Substitutions in a minibinder against a DUF5615 domain-containing protein

The target, a DUF5615 domain-containing protein from a Gemmatimonadota bacterium, had this sequence: MDAIKLYLDEDIFRILAPVLRSHGYDVLSVYDVEMTGKTDREQLEWAAAQDRVIVSFNVRHYADLAETFYNEGKTHAGILVSPQIGFSDLLRLILSVLSKSKPEDLKNTFQWLQGWR

The starting design, a 73-residue minibinder, had this one: ETRAQRHFRLMRRLLDNHGDDQAADVATSASNGLLDSATFDSFSPEAKEIAREMAEFPPNFDLSKEAAAEERR

The two are predicted to dock like this:
Amino acid sequence: MDAIKLYLDEDIFRILAPVLRSHGYDVLSVYDVEMTGKTDREQLEWAAAQDRVIVSFNVRHYADLAETFYNEGKTHAGILVSPQIGFSDLLRLILSVLSKSKPEDLKNTFQWLQGWR
Amino acid sequence: ETRAQRHFRLMRRLLDNHGDDQAADVATSASNGLLDSATFDSFSPEAKEIAREMAEFPPNFDLSKEAAAEERR
């Protein structure tokens, strides 16, 4: 049984990945793997191939991609979205997800971080 | 229409008519236990309708159980 692995989109505070790693979690960002400038679809495809849940502030694009993947019969490890919020609020919500979830809770879901208060 | 398709349609309606902050509040009202709160009462009639319809879907709605291709193998 594996723990949640995260992939943080380029919109996410750059310091967040190393902070989460200091808490012992497996987290990569777009910057860690030099995927800046790739499309949101390419980001989701890469994250899915890595079994990583993607985290993004780009709500509309990932909502559209969730539907596209569903229609194409493609799977992903999960999508977590939020409106633009501050670093401490985002950290708190992500820590809630990581402490309360297993991979099967997030696989193929599209969820708002605000539901993890 | 499948449950997944209905969920996507509700999400499009929500995002077409609301900013992201309000959409997050509306989409998570039921799961946060807020359907009888002052925040919910302040929603427009359209946002209230969407929030109530979204309550039919848990926030962790598992699309993989809706995917027929896995069951046909």

The site spanned a target helical face bearing Val59, Arg60, Glu67 and Tyr70, a strand bearing Phe110 and Trp112, and nearby residues including Asn108 and Gln114. The binder met it with its first two helices and a later loop. All structures and binding outcomes here were computed, and none was measured.

In step 1, variant M11G+L63F had far lower predicted affinity than the starting design. The binder's Met11, in helix 1, had rested against target Phe110 and Trp112, while loop residue Leu63 had shared a backbone hydrogen bond with target Asn108. The variant could not be placed reliably on the target. Glycine removes the side chain and tends to destabilize helices, but the pair left the cause open.

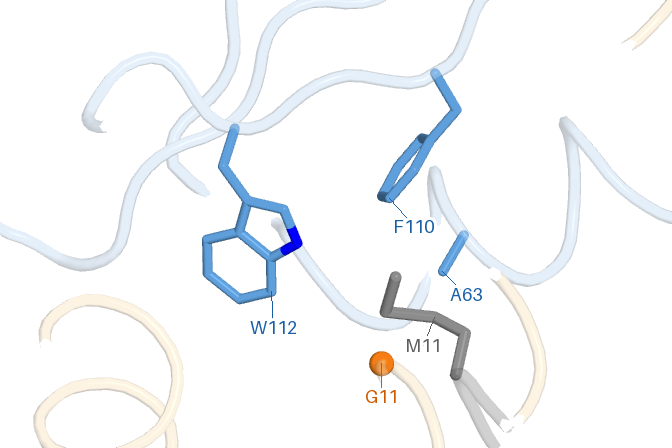
M11G beside target Ala63, Phe110 and Trp112, with the old side chain gray, the new one orange and the target's residues blue. These views use one predicted model apiece and draw its polar contacts as dashes; the description keeps to bonds found in a majority of the models.

With D16Q in step 2, the modelled complex seemed about as tightly bound as before. Helix 1 lost its salt bridge from Asp16 to target Arg60, which the neutral glutamine only grazed. The binder's Asp20 formed a bridge to that arginine instead, perhaps compensating.

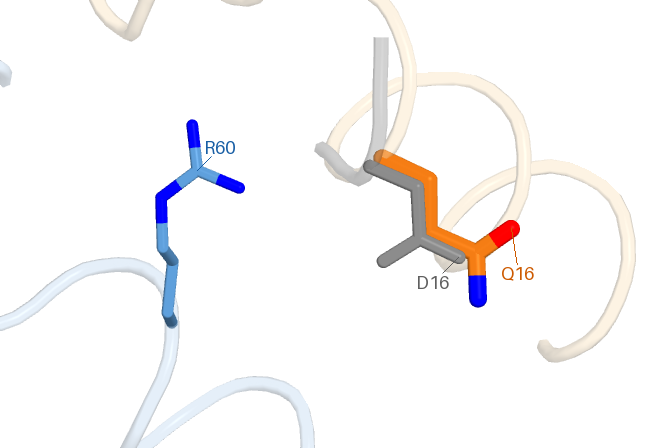
D16Q beside target Arg60.

Predicted affinity after N60L+E66Y, step 3, was essentially unchanged. In the binder's loop, leucine lay against target Asp105 and Trp116, where Asn60 had made only glancing contacts. In helix 5, Tyr66 stayed as marginal to target Tyr70 as the glutamate had been.

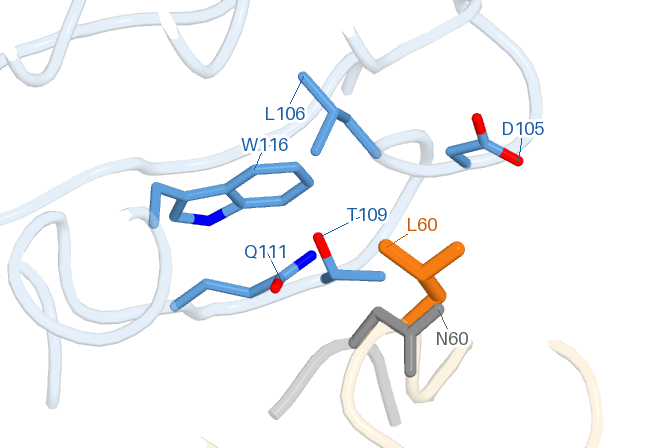
N60L among target Asp105, Leu106, Thr109, Gln111 and Trp116.

The A4N form of step 4 was predicted to grip the target about as tightly as the running best. Alanine and asparagine both leaned on target Tyr70 from helix 1, suggesting room for a modest polar group.

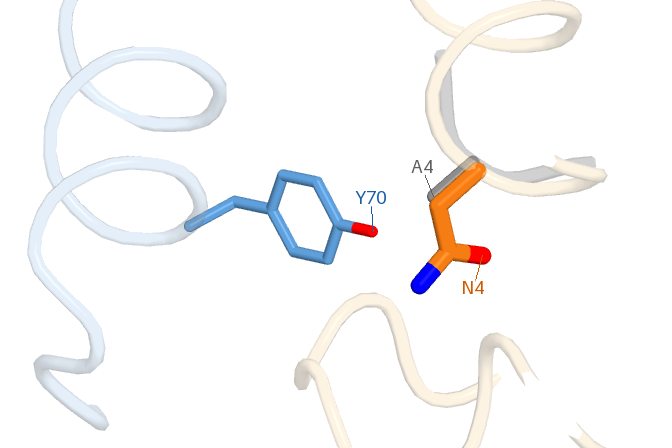
A4N beside target Tyr70.

Step 5 brought M11F+F61I, and predicted binding deteriorated sharply. No dependable bound arrangement emerged. The binder's Phe61 had only skimmed target Asn108 and Thr109, though it might have supported the binder's own fold. Alternatively, a rigid ring at position 11 might not have fitted against target Phe110 and Trp112 as flexible methionine had.

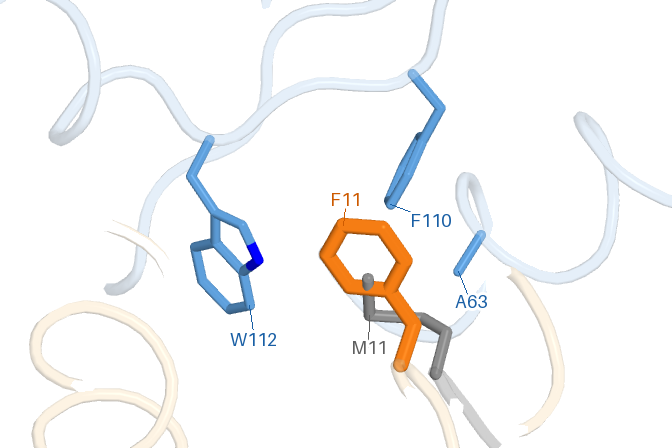
M11F beside target Ala63, Phe110 and Trp112.

The computed call for S64N in step 6 was no real change. Both small polar side chains sat against target Asn108 from the binder's loop.

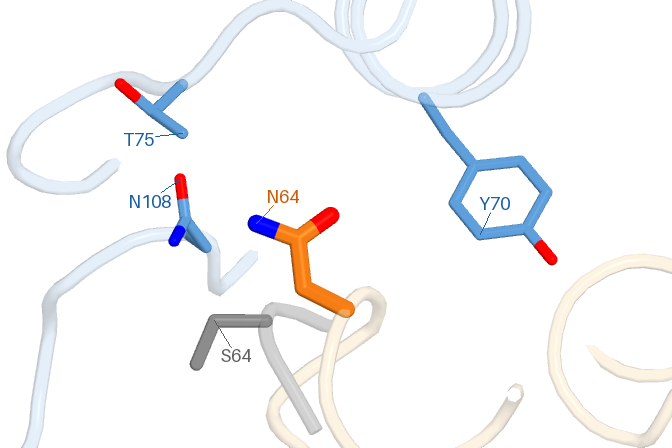
S64N near target Tyr70, Thr75 and Asn108.

In step 7, variant D20E+L63F had predicted affinity similar to the running best, still the starting design. The longer acid in helix 2 kept its contacts with target Val59 and Pro83. The binder's Phe63 retained the backbone hydrogen bond to target Asn108 and also reached Phe110. Its tolerance here cast suspicion on the glycine in step 1.

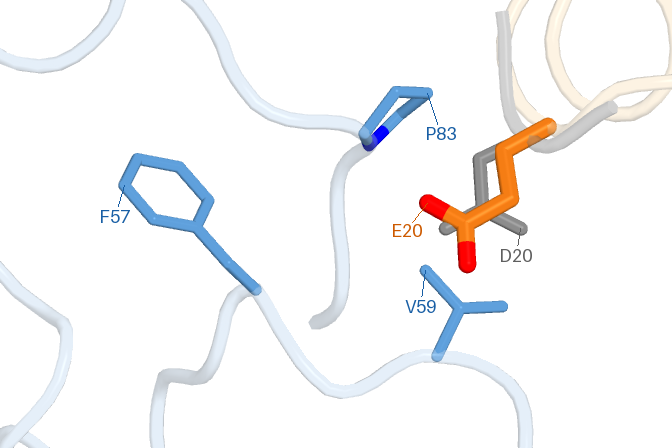
D20E near target Phe57, Val59 and Pro83.

With D62N in step 8, the modelled complex seemed more tightly bound, and this substitution was carried forward. Either residue in this binder loop only brushed target Lys107, Asn108 and Thr109, and hydrogen bonds from binder Thr2 to target Tyr70 and binder Asn32 to target Gln114 disappeared. The contacts did not explain the gain.

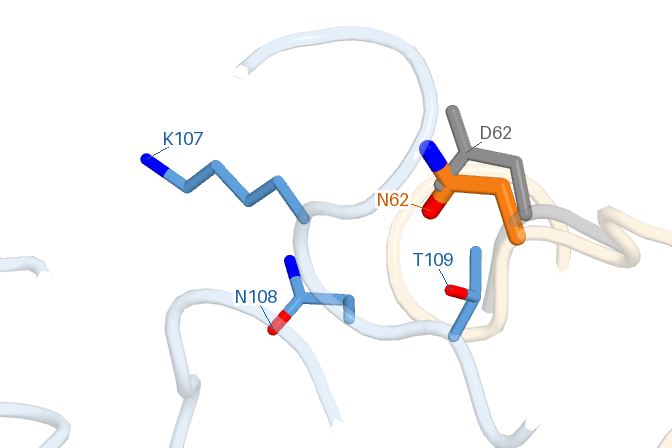
D62N near target Lys107, Asn108 and Thr109.

Predicted affinity after F8H+R12K, step 9, was reduced. In helix 1, Phe8 had covered target Ala66, Glu67 and Tyr70, whereas histidine engaged only Glu67, albeit with a hydrogen bond. Lysine kept the charge of the binder's Arg12 but lost its salt bridge to Glu67. Either lost packing or lost charge pairing could have been responsible.

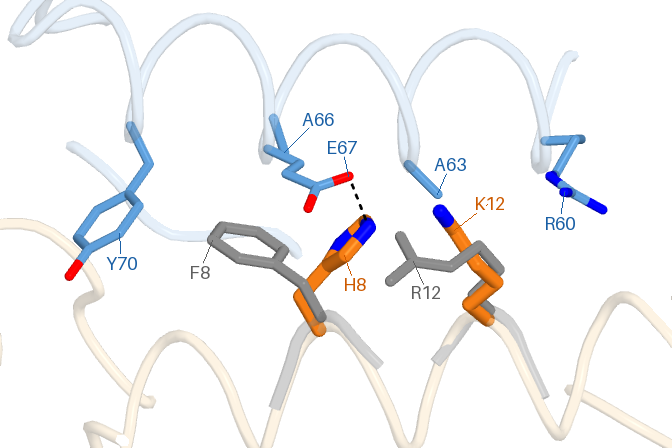
F8H+R12K facing target Arg60, Ala63, Ala66, Glu67 and Tyr70.

The T28S+N32R form of step 10 was predicted to grip the target far more tightly and became the running best. In helix 2, Thr28 had touched target Trp112, Gln114 and Gly115, while serine kept only Gln114. Arg32 lay against target Gly115, where asparagine had lacked a steady partner, despite approaching the like-charged target Arg117. Farther away, the binder's Thr2, Gln5 and Lys65 engaged target Tyr70, while its Leu63 withdrew. The binder may have settled differently, but neither substitution could be credited alone.

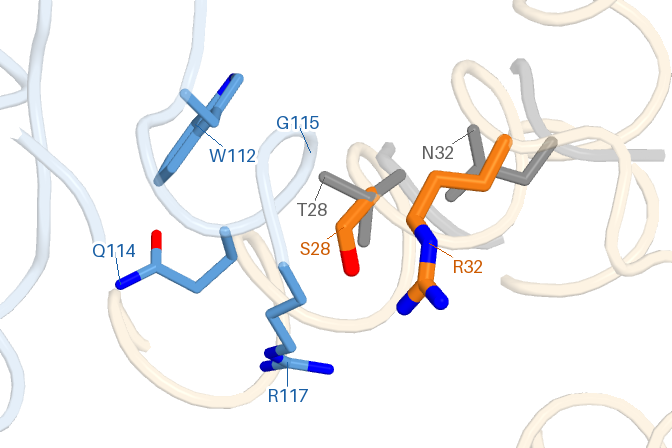
T28S+N32R near target Trp112, Gln114, Gly115 and Arg117.

Step 11 brought T2V+L63F, and predicted binding stayed about level. Valine could not make the side-chain hydrogen bond that binder Thr2 had offered target Tyr70, so that bond appeared dispensable. Position 63 again kept its bond to target Asn108, which depended on backbone atoms.

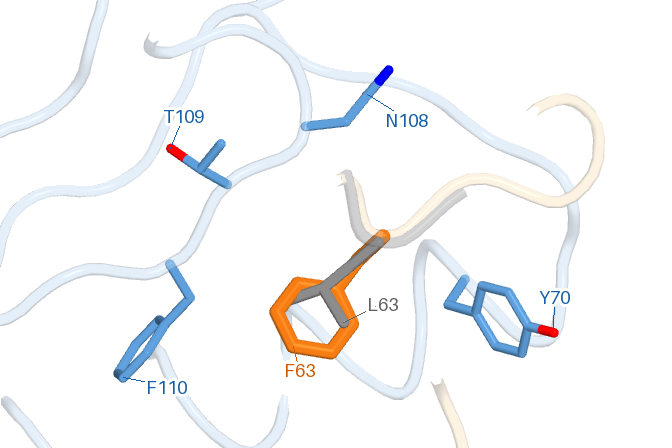
L63F near target Tyr70, Asn108, Thr109 and Phe110.

The computed call for M11Q in step 12 was a loss. Glutamine still touched target Phe110 but traded methionine's packing against Trp112 for a hydrogen bond. Burying an amide costs its interactions with water, which one bond may not repay. Together with steps 1 and 5, this suggested a preference for a flexible, nonpolar side chain.

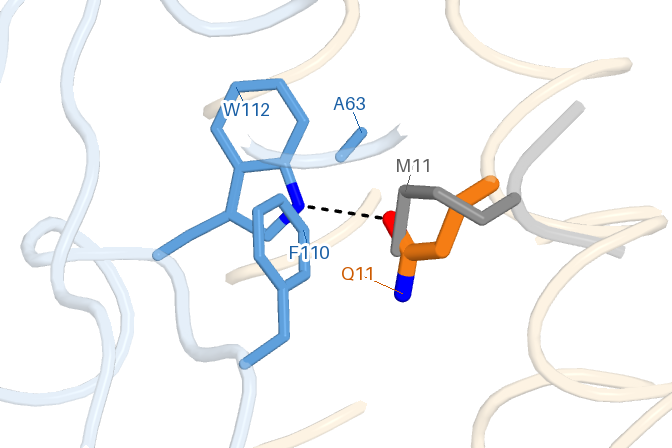
M11Q beside target Ala63, Phe110 and Trp112.

In step 13, variant S64V had lower predicted affinity than the running best. Valine still met target Asn108, but target Tyr70 exchanged the binder's Thr2, Gln5 and Lys65 for its Leu63 and Ala67. Since asparagine had been tolerated, a branched, nonpolar residue may have shifted the loop unfavorably.

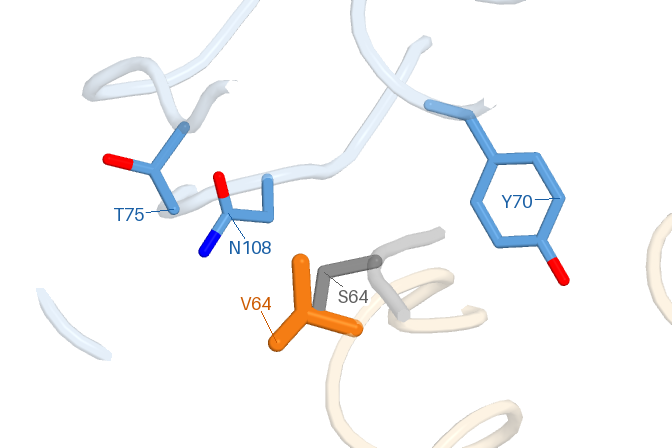
S64V near target Tyr70, Thr75 and Asn108.

With L15I+S64V in step 14, the modelled complex seemed far more loosely bound. The changes around target Tyr70 largely repeated those of S64V alone, so the deeper loss implicated L15I in helix 1. Isoleucine touched the same target residues as leucine, namely Val59, Arg60 and Trp112. Its branch next to the backbone may have suited the helix or this surface less well.

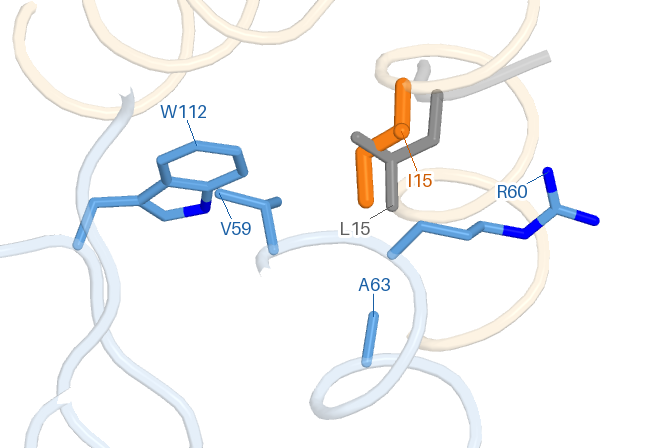
L15I among target Val59, Arg60, Ala63 and Trp112.

Predicted affinity after R32I, step 15, was greatly reduced. Isoleucine kept the contact with target Gly115 and removed the like-charge pairing with target Arg117, while binder Gln5 left target Tyr70. These contacts hardly explained so large a loss, but arginine's length, polarity or greater helix preference may have mattered.

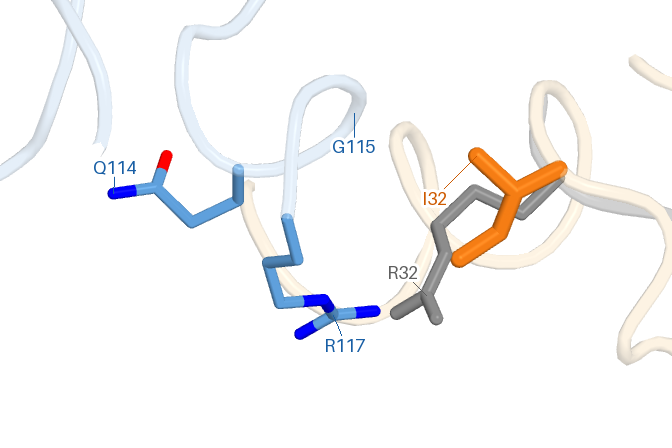
R32I near target Gln114, Gly115 and Arg117.

The N60E form of step 16 was predicted to grip the target far less tightly. The binder's Asn60 had by now settled against target Asp105, but glutamate only grazed target Thr109 and Gln111. Binder residues 63 and 64 also lost their hold on target Asn108. Repulsion from Asp105 plausibly displaced the loop, consistent with neutral leucine being tolerated in step 3.

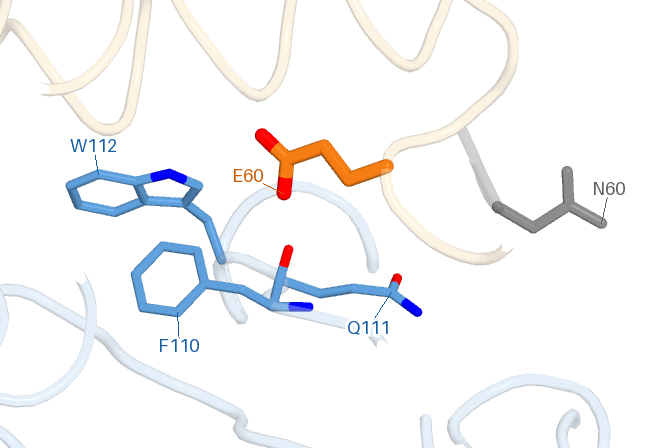
N60E near target Phe110, Gln111 and Trp112, with the old binder laid onto the new pose.

Step 17 brought N62T, and predicted binding deteriorated steeply. In the running best, the binder's Asn62 nestled against target Asn108, whereas threonine made only faint contact there. Since aspartate had also fared worse, the loop seemed to favor asparagine's combination of shape and neutrality.

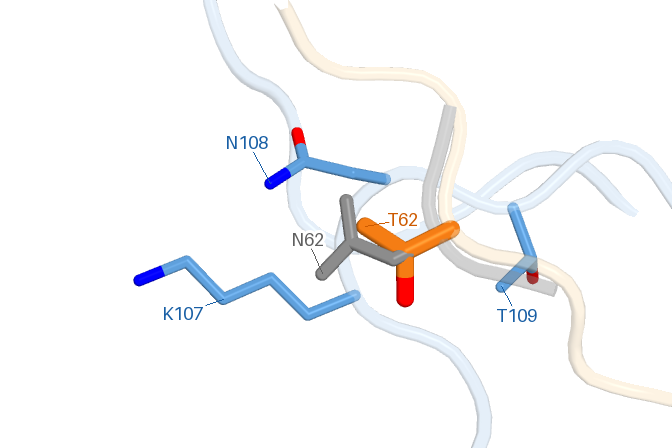
N62T near target Lys107, Asn108 and Thr109.

The computed call for M11Q+A27S in step 18 was a large loss, exceeding that of M11Q alone. Serine in helix 2 kept alanine's contact with target Trp112 and added a hydrogen bond, while the binder's Gln11 touched only target Phe110. A second polar group probably suited this aromatic patch poorly.

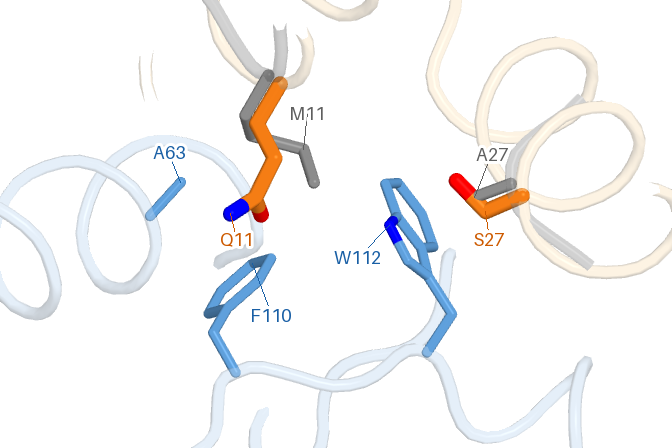
M11Q+A27S beside target Ala63, Phe110 and Trp112.

The overall best was the design from step 10, carrying T28S+N32R+D62N and predicted to bind far better than the start: ETRAQRHFRLMRRLLDNHGDDQAADVASSASRGLLDSATFDSFSPEAKEIAREMAEFPPNFNLSKEAAAEERR

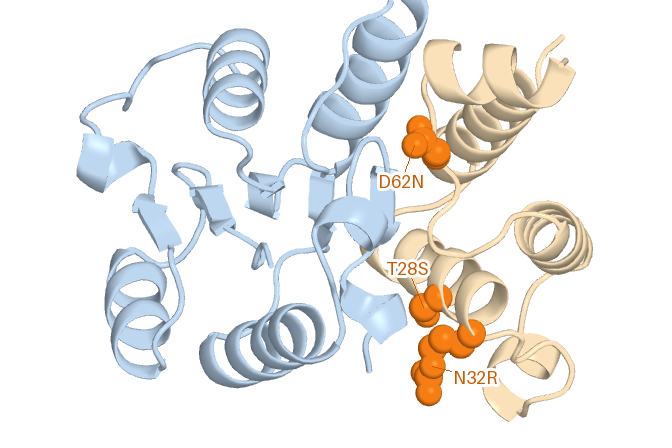
The final complex, with the target pale blue, the binder pale orange and side chains differing from the start as orange spheres.

The predictions favored a nonpolar core around target Phe110 and Trp112, supplied by the binder's Met11, Leu15 and Ala27, with Ala23 and Ala24 alongside. They also favored keeping binder Phe8 against target Tyr70 and binder Arg12 paired with target Glu67, although those two were only tested together. At the end of helix 2, they preferred Ser28 combined with Arg32. Along the loop facing target Asp105 and Asn108, they favored a neutral residue at 60, asparagine at 62, a backbone hydrogen bond at 63 and a small polar residue at 64. Binder positions 2, 4, 16, 20 and 66 appeared more forgiving. The predictions argued against polar groups at 11 and 27, an acid at 60, and the side chains branched next to the backbone that were tried at 15, 32, 62 and 64.